Target: an MsgA family virulence protein from Morganellaceae, possibly a single domain of it: MVTIKVRFAGSMKGKLPMGTFDALRNEITKKLSPKYPDLNIDINWGPNADVSISGLGKNEKKTYIEETLEEIWNDGEWMPEMKETEEVEYFDK

Starting nanobody (the binder), numbered sequentially along its chain: DVQLVESGGGVVQPGGSLRLSCVASGYTSDLLLIGWYRQAPGKEREKVAHILGSDSIFYADSAKGRFTISRDESKNTVYLQMNSLRPEDTAAYYCRALSAAFNVEYWGQGTLVTVSS

A model of the two together, with the target as the first chain:
Amino acid sequence: MVTIKVRFAGSMKGKLPMGTFDALRNEITKKLSPKYPDLNIDINWGPNADVSISGLGKNEKKTYIEETLEEIWNDGEWMPEMKETEEVEYFDK
Amino acid sequence: DVQLVESGGGVVQPGGSLRLSCVASGYTSDLLLIGWYRQAPGKEREKVAHILGSDSIFYADSAKGRFTISRDESKNTVYLQMNSLRPEDTAAYYCRALSAAFNVEYWGQGTLVTVSS
Repeated sequence: MVTIKVRFAGSMKGKLPMGTFDALRNEITKKLSPKYPDLNIDINWGPNADVSISGLGKNEKKTYIEETLEEIWNDGEWMPEMKETEEVEYFDK
Repeated sequence: DVQLVESGGGVVQPGGSLRLSCVASGYTSDLLLIGWYRQAPGKEREKVAHILGSDSIFYADSAKGRFTISRDESKNTVYLQMNSLRPEDTAAYYCRALSAAFNVEYWGQGTLVTVSS
């Protein structure tokens, strides 16, 4: 089971659109589940921005996942829109 | 925002060494990736090396075995130690950072490396 751990720094609070964690989880799953069907994605706040990858098998290369993640971060089209109206936002606890 | 400032470029003979520095300032806790790119005249900019997250390091094939990327977190500085330099390493070298904020990247002004006899 491959685990992708993503952390956002506290300085980003209030700067991310509502629903960003869910949208990011969906985008990572969409791009990686064809090759990694048992993907575990852990997105939360932390002291610094970070990404770590664990649980790779001996025949699995970290490079493909890293390149895919960089592509996701270079592309903003999948992100939720910033909303001016009141909406409920859920963060991982 | 983040600012990146490169230094350490210069003129060296083939076989020589240089150490490039990239000092980051601003909201550096937001950075997900920091690394080095280069662009020779008339060529596309290409990745040389990067550090992703806390310790995931990548080297392009052209850099493996000759270049070492490292980080000093106390100085917010990323280094590229370049050994066994060749004329084809002649390029402007740029520091790049990728923010955890999506579709946000930062570039330094570049530092010129010239390898010639």

All structures and binding outcomes here are computed predictions, and none comes from an assay.

## Variant 1

Would you keep the L31Y/L33I variant or drop it?

Prediction: Drop it; binding suffers. Both replacements are in the binder's CDR1. L31 grazes target A49, whereas tyrosine finds no stable partner, and I33 rests against target E70 as leucine does. Binder L32 also loses contact with target A49 and D50. Either replacement could be responsible.

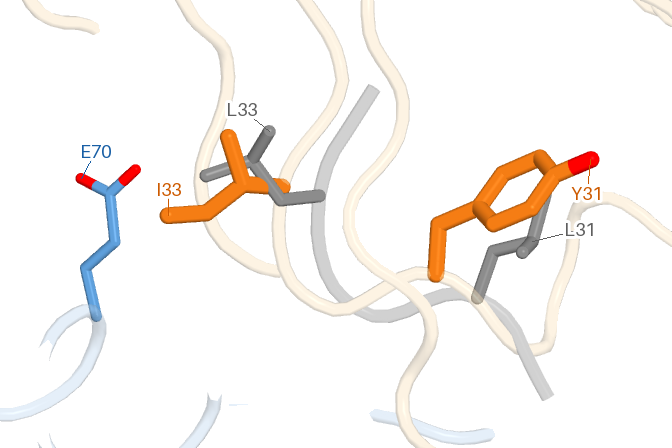
L31Y/L33I near target E70, with old side chains in gray, new ones in orange and target residues in blue. Each close-up shows one of several predicted models, with close polar atoms joined by dashes; the description keeps to bonds found in a majority of the models.

## Variant 2

Might the L33R variant be expected to bind the target more poorly?

Prediction: Yes, much poorer binding is expected. Arginine keeps leucine's contact with E70, on a target helix, and adds a salt bridge. However, binder K47 and R96 already pair with that glutamate, so another positive charge may crowd the site. Binder A101 and N103 also lose their packing against target M12 and N74, respectively.

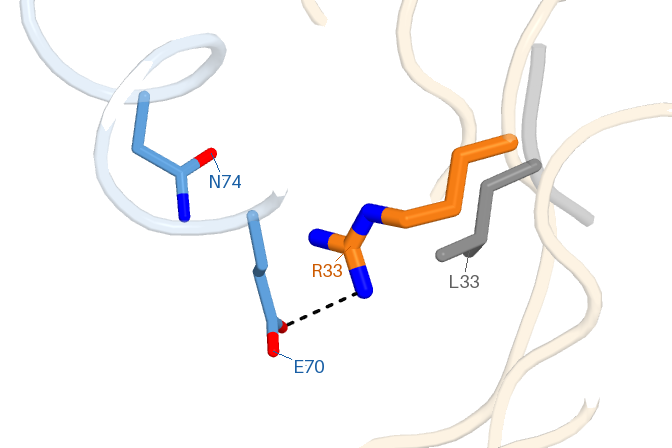
L33R beside target E70 and N74.

## Variant 3

Does S56T/S99N/A100G compromise binding relative to the best design so far?

Prediction: Yes, severely, and the variant cannot be placed reliably on the target. In the starting design, CDR2's S56 hydrogen-bonds to target E66. In CDR3, S99 skims target W73, while A100 touches target F8 and bonds to W73 through its backbone. Glycine may loosen that loop, but the replacements' effects cannot be separated.

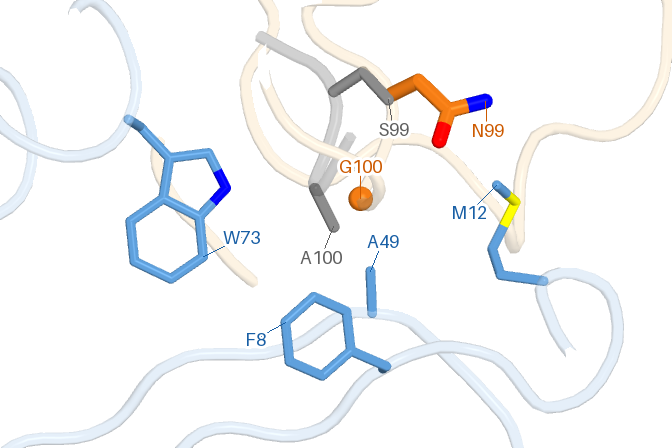
S99N and A100G with target F8, M12, A49 and W73.

## Variant 4

Is L32V/L98G a variant to keep or to drop?

Prediction: Drop it; binding suffers badly, and no dependable binding arrangement emerges. Binder L32 nestles among target A49, D50, V51 and W73, while CDR3's L98 lies against target E70 and W73. Shrinking both leucines probably strips away nonpolar cover around the tryptophan.

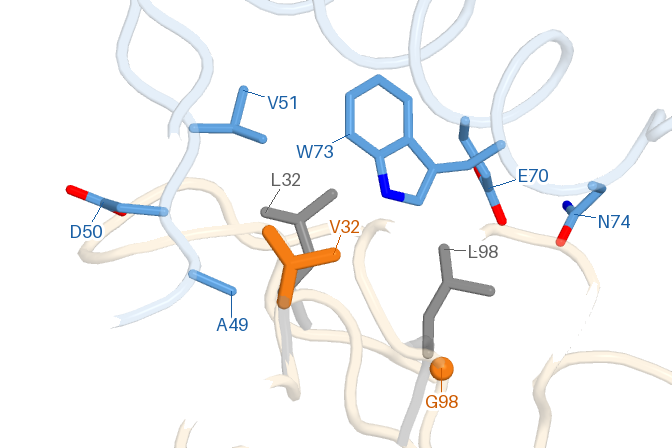
L32V/L98G with target A49, D50, V51, E70 and W73.

## Variant 5

Would you expect L31Y alone to bind more poorly?

Prediction: Yes, poorer binding is expected. Tyrosine again gives up leucine's light touch on target A49. Its neighbors suffer too: binder S29 loses a backbone hydrogen bond to A49, L32 loses contact with the same residue, and D30 leaves target M12. The bulky ring seems to disturb how CDR1 sits, even without L33I.

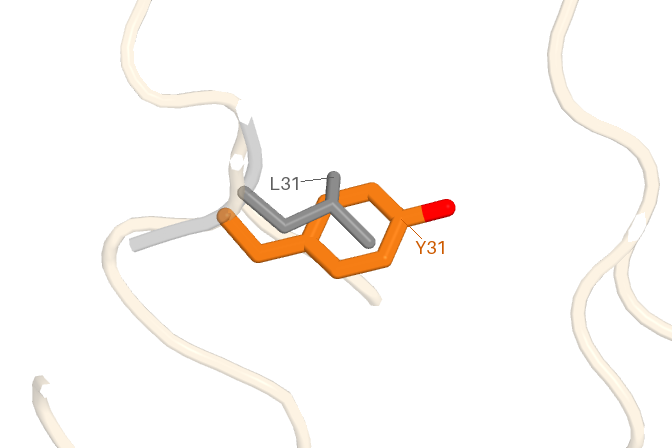
L31Y, with no target residue near enough to draw.

## Variant 6

Does L31V compromise binding relative to the best design so far?

Prediction: No, it's an improvement. Valine only grazes target A49, just as leucine does, so the contacts do not explain the gain. A compact, branched side chain may suit the shape of CDR1. L31V is carried forward as the best design so far.

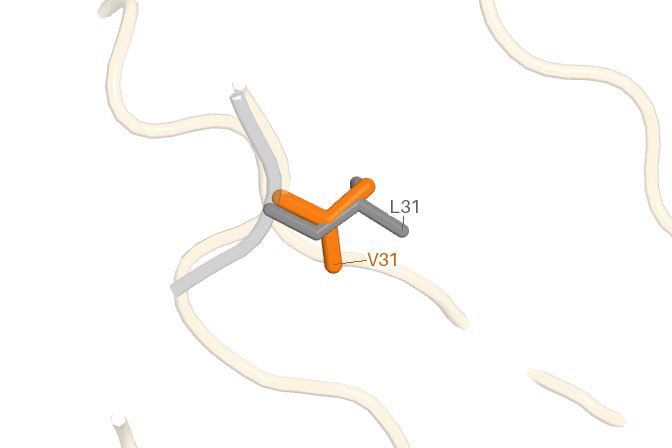
L31V, with no target residue within drawing range.

## Variant 7

Would you keep V31K/S56K or drop it?

Prediction: Drop it; binding falls sharply, and the variant has no convincing placement. The binder gives up the valine near target A49 and the serine that bonds to target E66. Lysine at 56 could in principle pair with E66, but target K62 is nearby and may repel it. Neither lysine is tested alone.

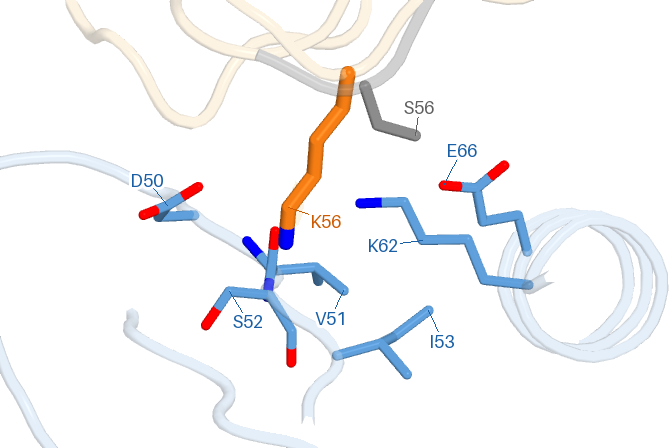
S56K laid onto the earlier design's pose, with target V51, I53, K62 and E66.

## Variant 8

Might S29Q/L32W/F102I be expected to bind more poorly?

Prediction: Yes, far more poorly, with no trustworthy model of the complex. Before the change, binder S29 touches target N48 and pairs backbones with A49, and binder L32 lies by target V51 and W73. CDR3's F102 fills a hydrophobic pocket of target F8, T20, L24, W73, W78 and M79. Isoleucine may fill it poorly, though any of the replacements could contribute.

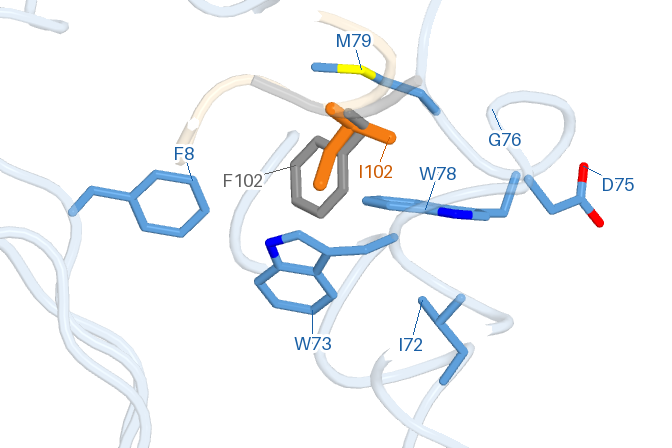
F102I among target F8, W73, W78 and M79.

## Variant 9

Does Y27R/L32W/N103R compromise binding?

Prediction: Yes, it compromises it heavily. In CDR1, Y27 only brushes target S11 and K15; arginine hydrogen-bonds to S11 but brings positive charge close to K15. Binder W32 trades target D50 for L69, while binder L98 loses target W73. In CDR3, R103 keeps the backbone bond to W73 but shifts from target N74 to D75 and G76. Crowding around W73 is one possible cause.

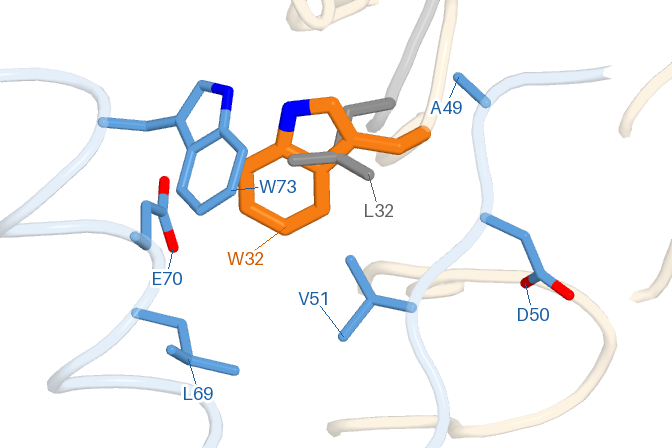
L32W with target A49, V51, L69 and W73.

## Variant 10

Should the Y27K/S56N variant be kept or dropped?

Prediction: Either way; binding hardly shifts. Binder K27 sits near the like charge of target K15. Binder N56 exchanges serine's bond to target E66 for hydrogen bonds to target K62 and the V51 backbone. The effects may be small or may cancel. The L31V design remains the best so far.

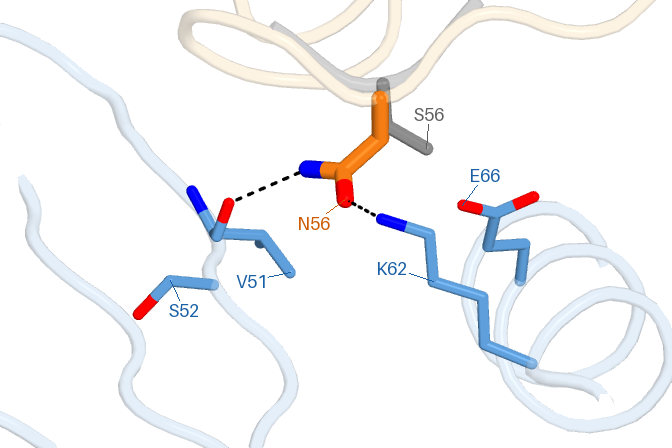
S56N with target V51, S52, K62 and E66.

## Variant 11

Is poorer binding expected from D30N?

Prediction: Yes, it should bind more poorly. In CDR1, D30 hydrogen-bonds to target S11 and leans against M12. Asparagine keeps the M12 contact but loses the bond. A charged carboxylate generally accepts hydrogen bonds more strongly than an amide, which probably matters beside this serine.

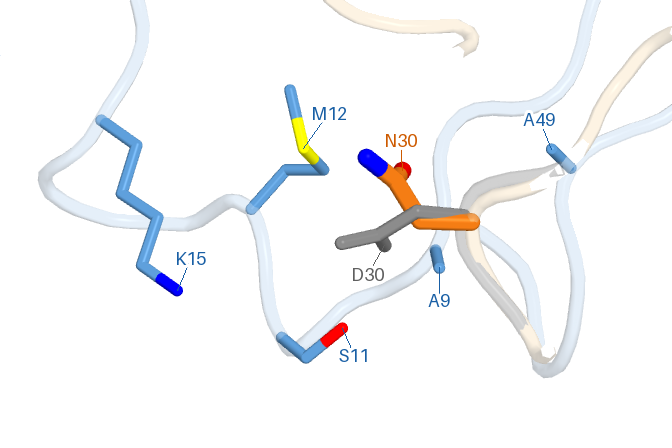
D30N with target S11, M12 and K15.

## Variant 12

Does L52V/A100E compromise binding relative to the best design so far?

Prediction: Yes, by a large margin. In CDR2, L52 rests on target E66, whereas valine only skims target V51. Binder E100 keeps alanine's contacts and adds target M12, A49 and a hydrogen bond to the A9 backbone. Burying a charge among these largely nonpolar residues may cost more than the contacts repay, and the shorter valine may also hurt.

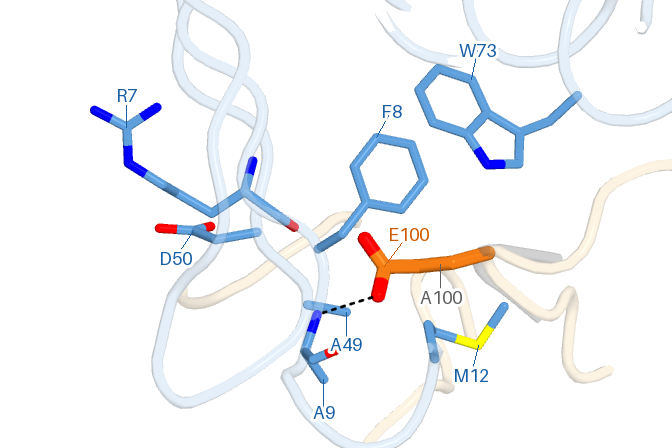
A100E with target F8, A9, M12, A49 and W73.

## Variant 13

Would you keep the D30E/S56F variant or drop it?

Prediction: Keep it; binding improves. Binder E30 preserves aspartate's contacts with target S11 and M12. Binder F56 gives up the hydrogen bond to target E66 and settles between a target strand (V51, I53) and helix (K62, I65, E66, L69). Binder H50 now bonds to E66 and S54 pairs backbones with target V51, although binder R96 loses its salt bridge to target E70. Filling this largely hydrophobic groove is the likeliest benefit, but neither replacement is isolated. Both join the best design so far.

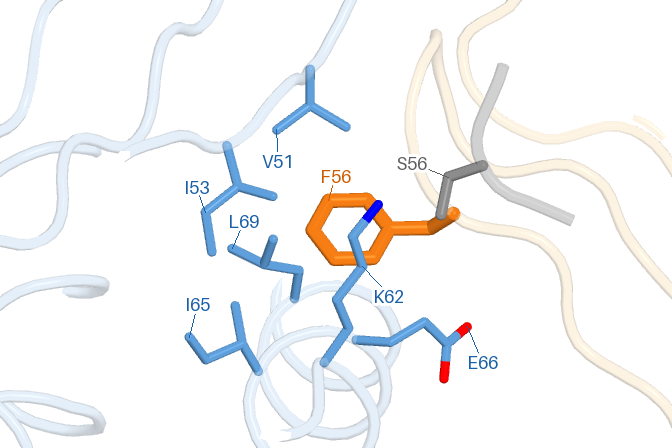
S56F with target V51, I53, K62, I65, E66 and L69.

## Variant 14

Might S29N/A101Y/N103G be expected to bind more poorly?

Prediction: No; it should bind better. Binder N29 retains serine's contacts with target N48 and A49 and adds a hydrogen bond to S11. In CDR3, A101 touches target F8, whereas tyrosine spreads over M12, K15 and L16. Binder G103 swaps asparagine's contacts with target N74 and G76 for a backbone bond to W73, and binder F102 gains target I72. Any of these could help, and all three replacements are carried forward.

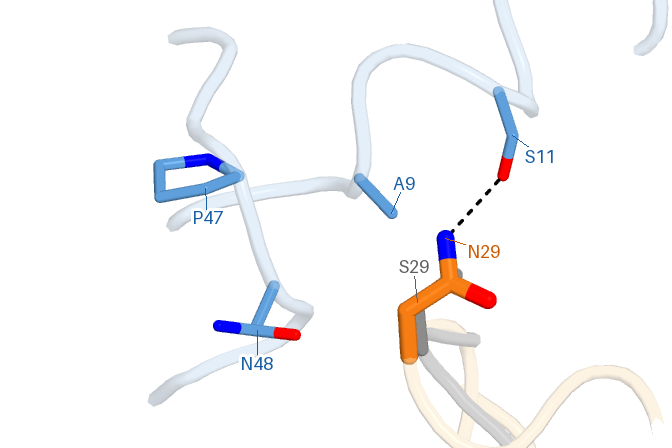
S29N with target A9, S11, P47 and N48.

## Variant 15

Does A100K compromise binding relative to the best design so far?

Prediction: Yes, drastically, and no reliable bound arrangement is found. Binder A100 tucks against target F8 and M12, with its backbone bonded to W73. A long, charged side chain probably fits this snug, nonpolar spot badly, which agrees with the variant carrying A100E.

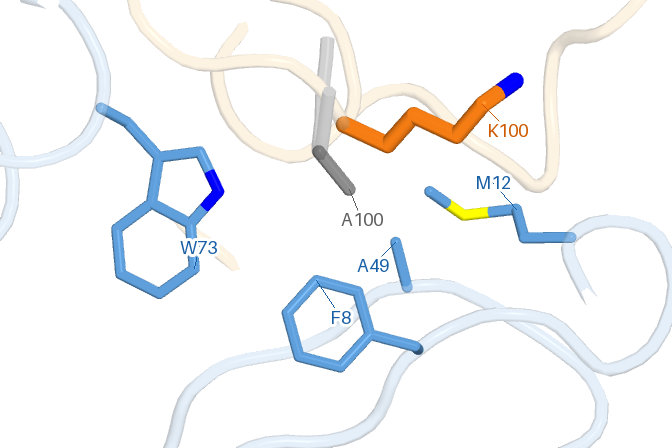
A100K laid onto the earlier design's pose, with target F8, M12, A49 and W73.

## Variant 16

Would you keep or drop L32F/L33T/G103D?

Prediction: Drop it; binding suffers greatly. Binder F32 keeps leucine's partners and extends to target V6, R7 and F8. However, binder T33 leaves target E70 and only grazes W73, D103 loses glycine's backbone bond to W73, and binder H50 loses its bond to target E66. The ring's wider reach apparently fails to offset these losses, or helps cause them.

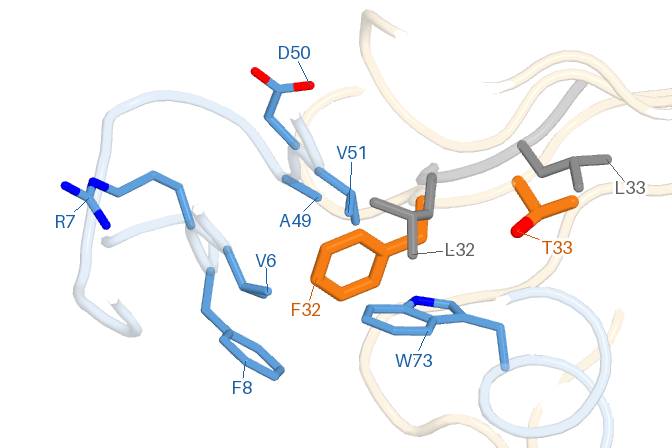
L32F and L33T with target V6, F8, A49, V51 and W73.

## Variant 17

Might the L32I/F102L variant bind the target more poorly?

Prediction: Yes, poorer binding is expected. Binder I32 touches the same target residues as leucine, but L102 retains only target M79 from the pocket that phenylalanine fills. Binder G103 also loses its backbone bond to target W73. The contacts point to the missing aromatic ring, though F102L is not tested alone.

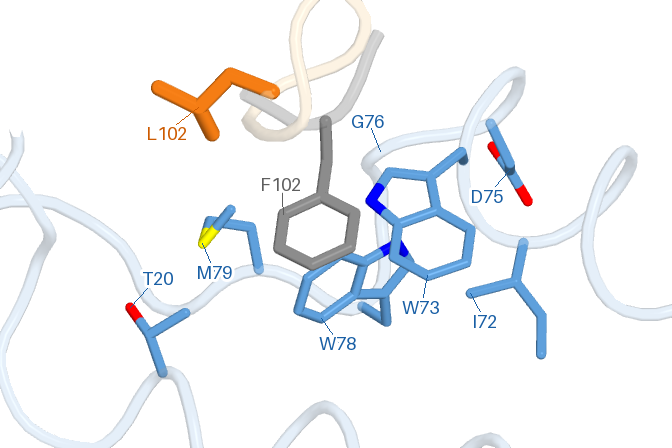
F102L with target T20, I72, W73, W78 and M79.

## What the predictions favor

The best design overall is variant 14, which combines S29N/D30E/L31V/S56F/A101Y/N103G. It has a confidently modelled interface and is predicted to bind far better than the starting nanobody.

Final sequence: DVQLVESGGGVVQPGGSLRLSCVASGYTNEVLLIGWYRQAPGKEREKVAHILGSDFIFYADSAKGRFTISRDESKNTVYLQMNSLRPEDTAAYYCRALSAYFGVEYWGQGTLVTVSS

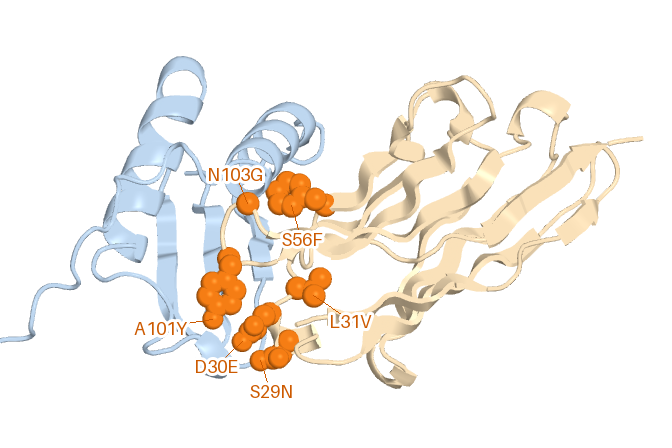
The final complex, with the target in pale blue, the binder in pale orange and side chains that differ from the start as orange spheres.

The predictions favor a nonpolar core around target W73: leucines at binder positions 32 and 98, a small alanine at 100, and phenylalanine at 102 in the pocket shared with target F8, W78 and M79. The binder's backbone at 100 and 103 hydrogen-bonds to W73, with glycine at 103. Aromatic rings also appear in the improved combinations, with binder F56 in the groove by target I53 and L69, and binder Y101 over target M12 and L16.

Around this core, the favored binder has an acid at 30 and asparagine at 29 facing target S11, with compact valine at 31. Binder K47 and R96 pair with target E70 while L33 rests against it, and binder H50 bonds to target E66.

The clearest things to avoid, each tested alone, are tyrosine at binder position 31, arginine at 33, asparagine at 30 and lysine at 100. Replacing L32, L98 or F102 also accompanies weaker predicted binding, though always alongside other changes. Extra contacts or an added salt bridge do not by themselves make a better design.